# Substitutions in a nanobody directed at a HicA family toxin

The site on this bacterial type II toxin-antitoxin HicA family toxin posed a mixed chemical problem: a helix carrying both positive and negative charges lay beside strands rich in nonpolar side chains. A binder had to accommodate both surfaces at once. All structures and binding effects below were computed, and would need to be confirmed by experiment.

Target sequence: MSKGLPALRARELVRILEKAGFVAWRQKGSHLTMYRASDRRALTVPVHFRKTIPKGTLHAIIKQAGFTSEQFAELMED

Starting nanobody (VHH): QVQLQESGGGLVQAGGSLRLSCAASGNDVSTYSNGWYRQAPGKEREFVAAITRAGIPQYADSVKGRFTISRDNAKNTVYLQMNSLKPEDTAVYYCASSSFEYWGQGTQVTVSS

Co-folded model of the target and the binder:
Amino acid sequence: MSKGLPALRARELVRILEKAGFVAWRQKGSHLTMYRASDRRALTVPVHFRKTIPKGTLHAIIKQAGFTSEQFAELMED
Amino acid sequence: QVQLQESGGGLVQAGGSLRLSCAASGNDVSTYSNGWYRQAPGKEREFVAAITRAGIPQYADSVKGRFTISRDNAKNTVYLQMNSLKPEDTAVYYCASSSFEYWGQGTQVTVSS
Repeated sequence: MSKGLPALRARELVRILEKAGFVAWRQKGSHLTMYRASDRRALTVPVHFRKTIPKGTLHAIIKQAGFTSEQFAELMED
Repeated sequence: QVQLQESGGGLVQAGGSLRLSCAASGNDVSTYSNGWYRQAPGKEREFVAAITRAGIPQYADSVKGRFTISRDNAKNTVYLQMNSLKPEDTAVYYCASSSFEYWGQGTQVTVSS
């Protein structure tokens, strides 16, 4: 039985992505590009750091980052 | 709150070296990724180097082999060793933490030919 995505703020998602090896590359307006050199993967996060990220956007970012649901859950536990 | 203070900028001849420091307060540099970014007059701010929470460095292609990022957790400081400097490295250098949530004030690096 799968669980629904949690409500996360941008700050929390950025912290999770940093644990997975992403670093900030650039920002244009409210969009932060993060990059992970190990697999050359780039993704974009909306950076209203105190606002909750819409669940559809969160799902898309998780998919772009290449996480399984289990990997994402483990990264959140810290 | 996290505060970042850059130092070590200055004027140097081409081919020379400088070491930039980014001293952090308010939290532990090991809990964030940290990076160096630079902005020359009339240009967009660009990525230079970053060090992940795990301590793995990443570099822009334009500085690979010349610059080295490192972290000293005991001093709560991130460093950028810049060797073989070129006039095109002239810029204000900023350190940033938490994927741009926290920024230093910047330090000027000027490389003369």

Numbering is sequential along each chain, with no antibody scheme applied. On the target, the helix presented R11, V14, R15, E18 and K19, and the strands included V23 to Q27, L32, M34 and Y35. Each step made one substitution in the template, meaning the best design up to that point.

## 1. S99K

Binder S99, in CDR3, hydrogen-bonded to target E18 through both its backbone and its side chain. The binder bearing S99K was predicted to engage the target far less tightly than the template. No reliable binding arrangement emerged. Although lysine complements glutamate in charge, it may have been too long for a place that serine fitted closely.

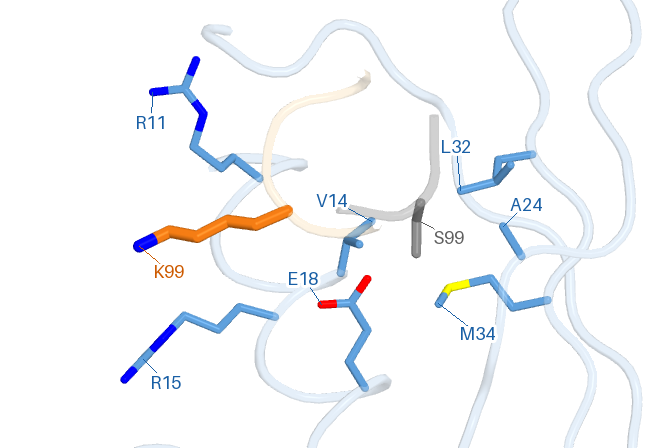
S99K laid onto the earlier design's pose near target V14, R15 and E18, with the old side chain gray, the new one orange and target residues blue. Dashes in these pictures mark polar contacts in a single prediction; a bond that most other predictions lack is treated as absent in the text.

## 2. F100Y

F100Y added a hydroxyl to a CDR3 ring that rested against target A24, R26, Q27 and L32. The substitution made predicted binding much worse. The variant could not be placed on the target with confidence, so contacts offered no explanation. The hydroxyl may have lacked room or a polar partner.

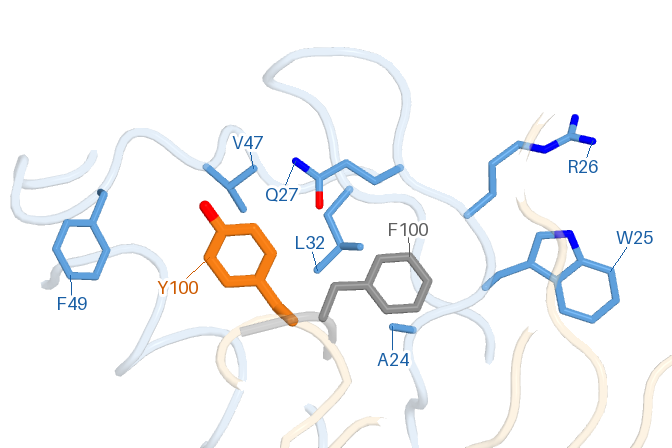
F100Y with target A24, W25, R26, Q27 and L32.

## 3. Y32R

Binder Y32, in CDR1, had no persistent contact with the target. With Y32R swapped in, the nanobody became a far stronger binder in the model, and this variant became the template. R32 lay against target E18 and formed a salt bridge with it, while binder S33 gained a backbone hydrogen bond to E18. The new charge pair probably outweighed any repulsion from nearby target R15.

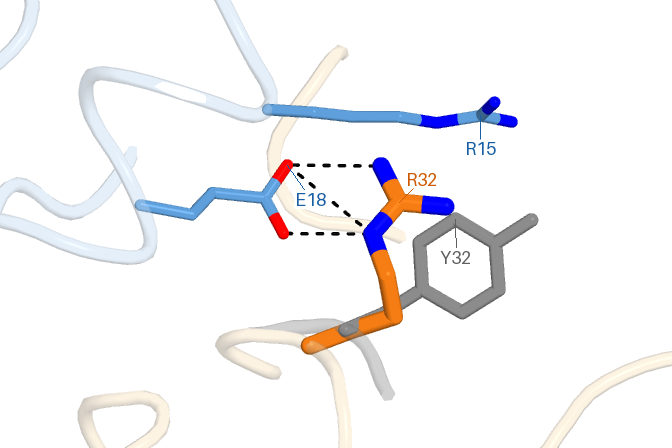
Y32R with target R15 and E18.

## 4. F100I

In the new template, binder F100 touched target W25 as well as A24, R26, Q27 and L32. For the F100I variant, the computed strength of binding shrank sharply. Isoleucine reached only Q27 and L32, and binder R32 and S98 lost their packing against target E18. A short, branched side chain apparently could not cover the same surface as the ring.

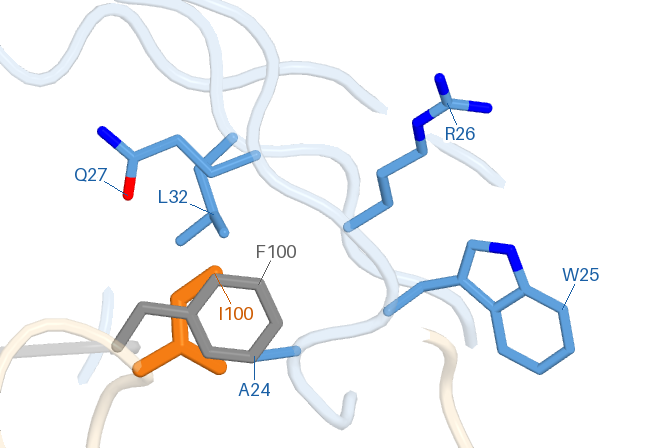
F100I with target A24, W25, R26, Q27 and L32.

## 5. F100L

F100L placed a different aliphatic side chain on the same target patch, A24 to Q27 and L32. It appeared strongly detrimental to predicted binding. Leucine kept every partner except W25, so reaching the patch was evidently insufficient. Taken with the tyrosine and isoleucine results, this suggested a preference for a flat ring with no polar tip.

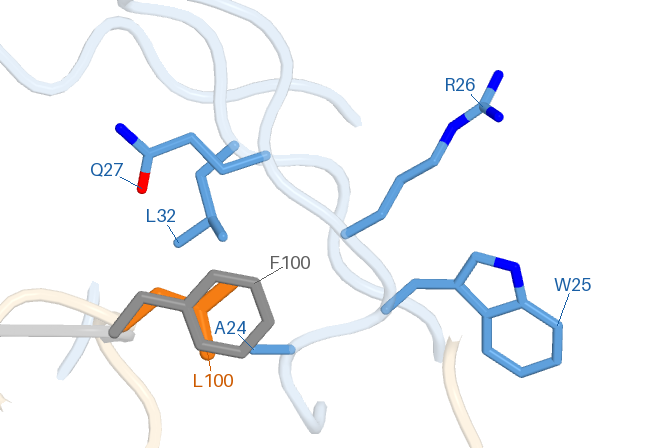
F100L with target A24, W25, R26, Q27 and L32.

## 6. S98G

S98G removed a CDR3 side chain that contacted and hydrogen-bonded to target E18. Predicted affinity went up, and the variant became the template. G98 only grazed target V14 and E18, but binder S99 regained its backbone hydrogen bond to E18 and binder S33 moved back against that residue. Binder R32 shifted its packing to target R15 while keeping its salt bridge. Glycine may have given its neighbors the room or flexibility to settle around E18.

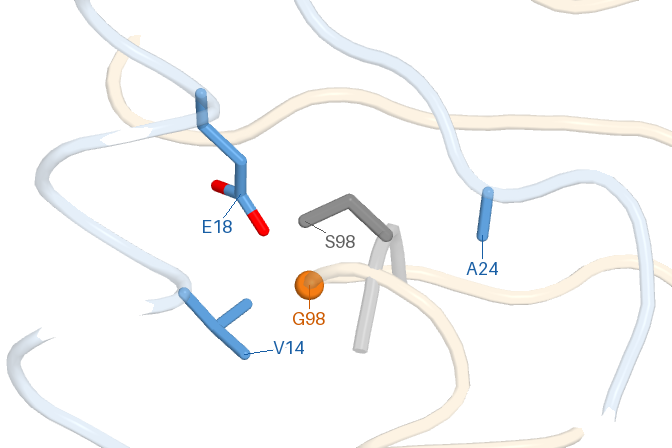
S98G with target V14, E18 and A24.

## 7. R53I

Binder R53, in CDR2, lay against target K19, bringing like charges together. The binder bearing R53I was predicted to engage the target about as tightly as the template, which was retained. Isoleucine contacted both E18 and K19. Removing the positive charge brought no clear gain, suggesting that the repulsion had cost little.

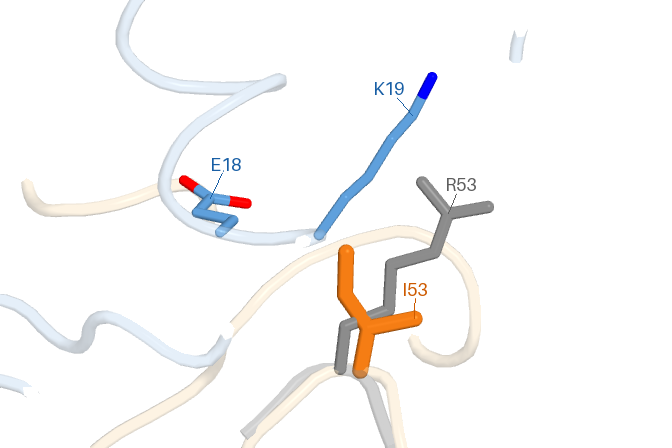
R53I with target E18 and K19.

## 8. S99K

S99K was next applied to the template carrying R32 and G98, where binder S99 hydrogen-bonded to target E18 as before. It made computed binding much worse. K99 found no lasting partner, and binder E101 lost its salt bridge to target R11. The matching results on both templates suggested that this position needed a compact hydrogen-bonding side chain.

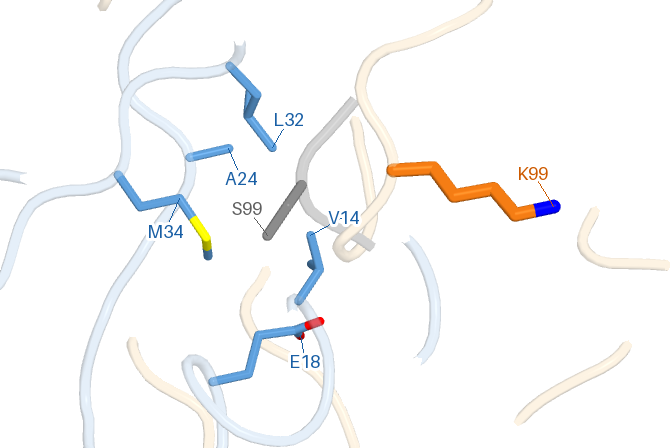
S99K with target V14, E18, A24, L32 and M34.

## 9. R32Y

R32Y restored the original tyrosine in place of the binder arginine, which bridged to target E18 and leaned on R15. The swap left a weaker binder in the model. Tyrosine only brushed E18, and binder S33 exchanged its backbone hydrogen bond to E18 for one from its side chain. The salt bridge thus seemed to remain useful with G98 present.

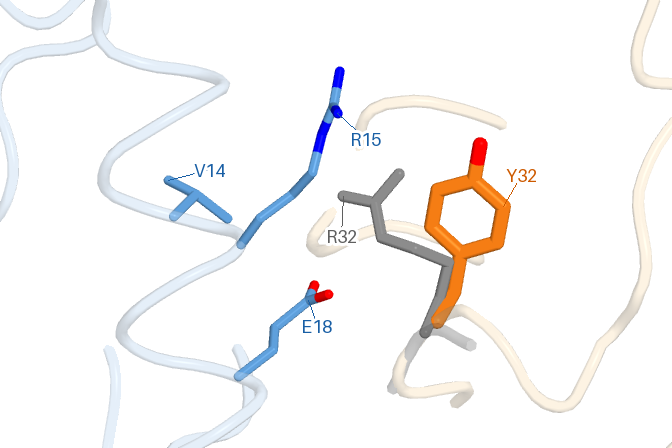
R32Y with target V14, R15 and E18.

## 10. T31S

Binder T31, in CDR1, made only glancing contact with target E18. For the T31S variant, the predicted strength of binding persisted, and the template was unchanged. Serine had no regular target contact, while binder R53 came to rest against E18. The threonine methyl group probably contributed little.

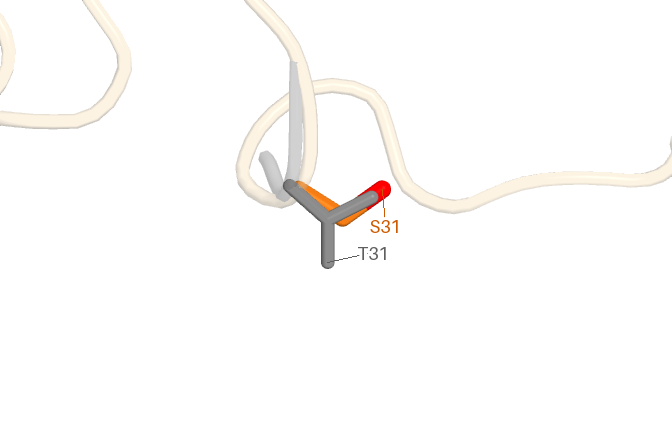
T31S, with no target residue close enough to be drawn.

## 11. E101R

E101R reversed the charge of a CDR3 residue that contacted target R11 and formed a salt bridge with it. The substitution appeared highly detrimental to modelled binding. R101 sat close to the like charge of R11, and binder S99 lost its backbone hydrogen bond to target E18. Attraction had probably turned to repulsion, unsettling the adjacent part of the loop.

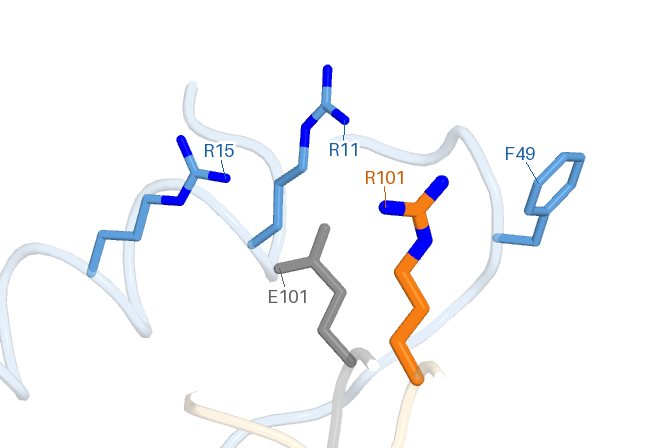
E101R with target R11, R15 and F49.

## 12. G98W

G98W put a large aromatic side chain where the binder's glycine lightly touched target V14 and E18. Predicted affinity went down. Despite its size, tryptophan merely skimmed E18, and binder T52 lost contact with target G21. As with serine, a side chain here may have hindered the seating of other residues.

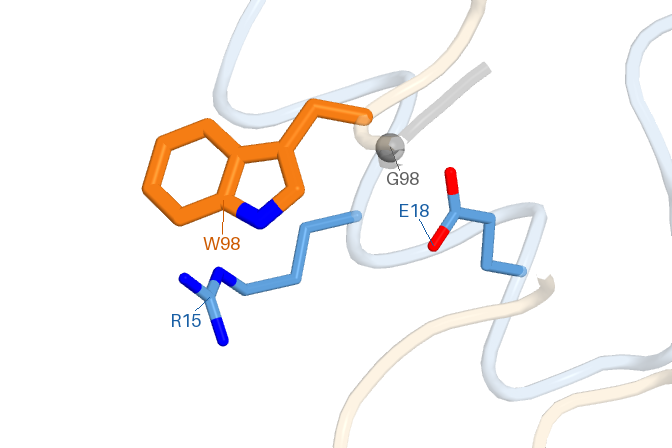
G98W with target R15 and E18.

## 13. T52V

Binder T52, in CDR2, sat against target G21. The binder bearing T52V was predicted to engage the target less tightly than the template. Valine kept G21 and also reached V23, so the contacts did not explain the decline. Because the two side chains are similar in shape, the threonine hydroxyl may have mattered.

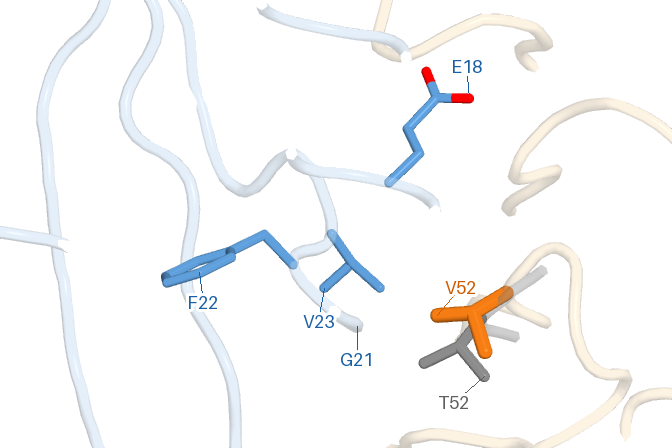
T52V with target E18, G21, F22 and V23.

## 14. I51V

I51V shortened a CDR2 residue with no sustained target contact. It made no appreciable difference to computed binding, and the template was kept. Valine came only marginally into contact with target V23, consistent with a position that played little direct part in the interface.

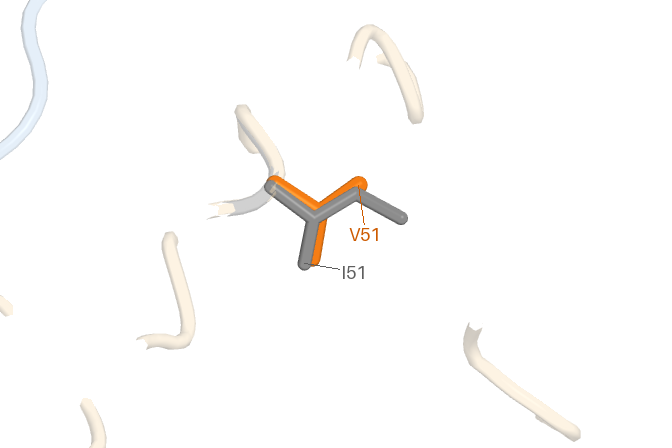
I51V, with no target residue close enough to be drawn.

## 15. R32T

R32T placed a short polar side chain where the binder arginine spanned target R15 and E18. With it swapped in, the nanobody ended up a far weaker predicted binder. Threonine scarcely reached E18. Binder S99 also lost its hydrogen bonds to E18, and binder E101 its packing against target R11. Losing both length and charge at this CDR1 position apparently loosened CDR3 as well.

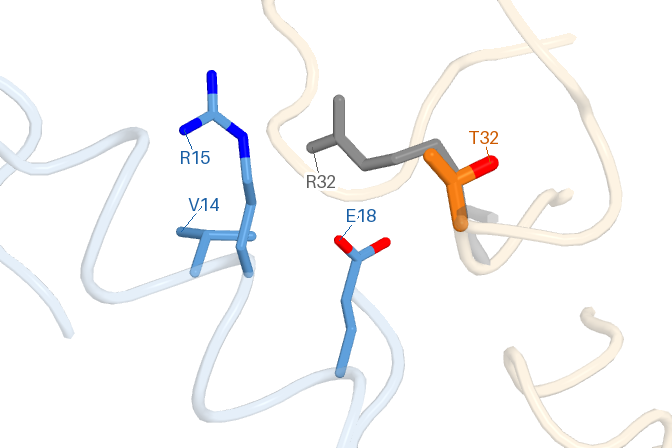
R32T with target V14, R15 and E18.

## 16. R32M

R32M offered a long but uncharged replacement for the same binder arginine, between target R15 and E18. For this variant, the modelled strength of binding shrank. Methionine kept the packing against R15 but could form no salt bridge, and binder S33 lost its backbone hydrogen bond to E18. Like tyrosine, it cost less than threonine, suggesting that bulk helped but could not replace the charge.

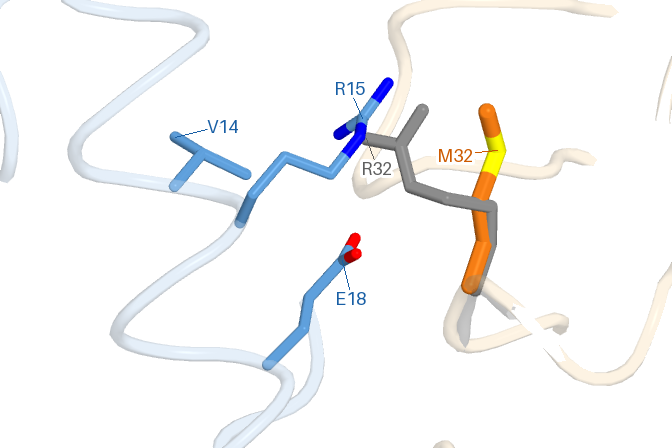
R32M with target V14, R15 and E18.

## 17. Q58M

Binder Q58, in CDR2, rested against target Y35 and A37. Q58M appeared inconsequential for predicted binding and was not carried forward. Methionine added contact with target V23, while binder E101 gained a salt bridge to target R15 and lost packing against R11. The position seemed to accept a long side chain, whether polar or nonpolar.

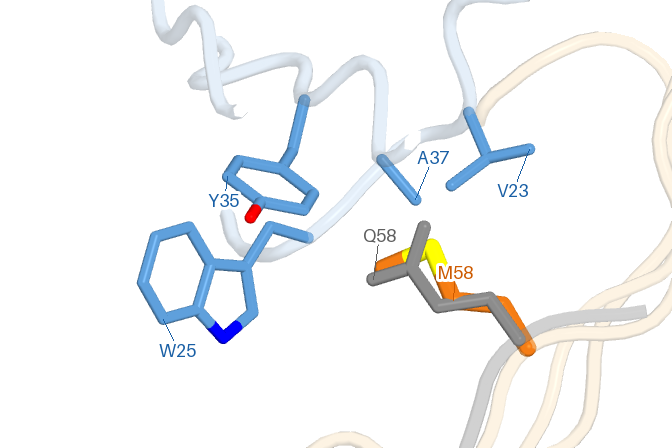
Q58M with target V23, W25, Y35 and A37.

## 18. Y102L

Y102L replaced a CDR3 tyrosine that hydrogen-bonded to target R11. Predicted affinity stayed about the same, as did the template. Leucine made no stable target contact, and binder E101 lost packing against R11 but kept its salt bridge. The tyrosine's hydrogen bond was therefore probably dispensable.

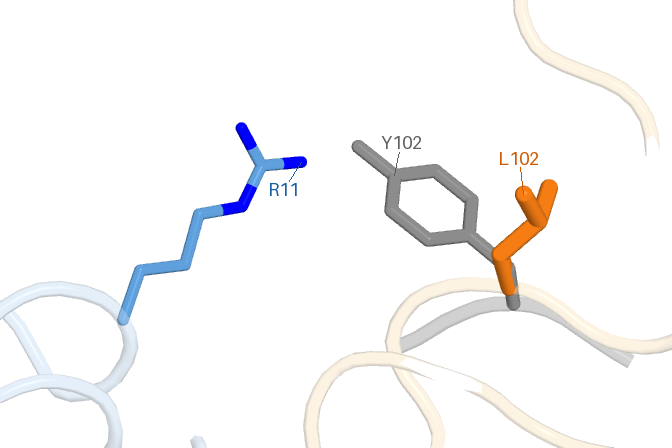
Y102L with target R11.

## Final design and what the target wants

The best design carried Y32R and S98G. It was predicted to bind far better than the starting nanobody, and its interface was modelled with confidence.

Final sequence: QVQLQESGGGLVQAGGSLRLSCAASGNDVSTRSNGWYRQAPGKEREFVAAITRAGIPQYADSVKGRFTISRDNAKNTVYLQMNSLKPEDTAVYYCASGSFEYWGQGTQVTVSS

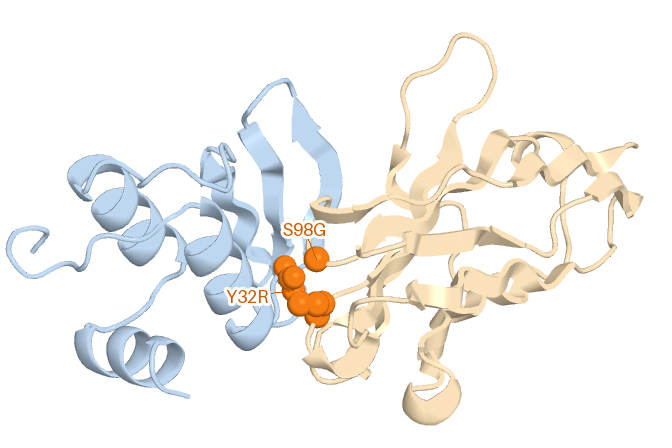
The final complex, with the target pale blue, the binder pale orange and side chains that differ from the start as orange spheres.

On the target helix, the predictions favored surrounding E18 with a long, positive arginine at binder position 32 and hydrogen bonds from binder S33 and S99. Glycine was preferred at binder position 98, and an acidic side chain at 101 suited target R11.

On the target strands, they favored phenylalanine at binder position 100, covering A24 to Q27 and L32. At the adjoining loop, threonine was preferred to valine at binder position 52. Binder Y37, E44, F47 and A50 contacted the target's A24 backbone, R26, W25 and V23, respectively, but were never varied. Binder positions 31, 51, 53, 58 and 102 tolerated the substitutions tried, without gain.

The predictions argued against an uncharged residue at binder position 32, bulk at 98, lysine at 99, a hydroxylated ring or aliphatic side chain at 100, and a positive charge at 101. Overall, they favored matched charges and a close fit over additional nonpolar contact.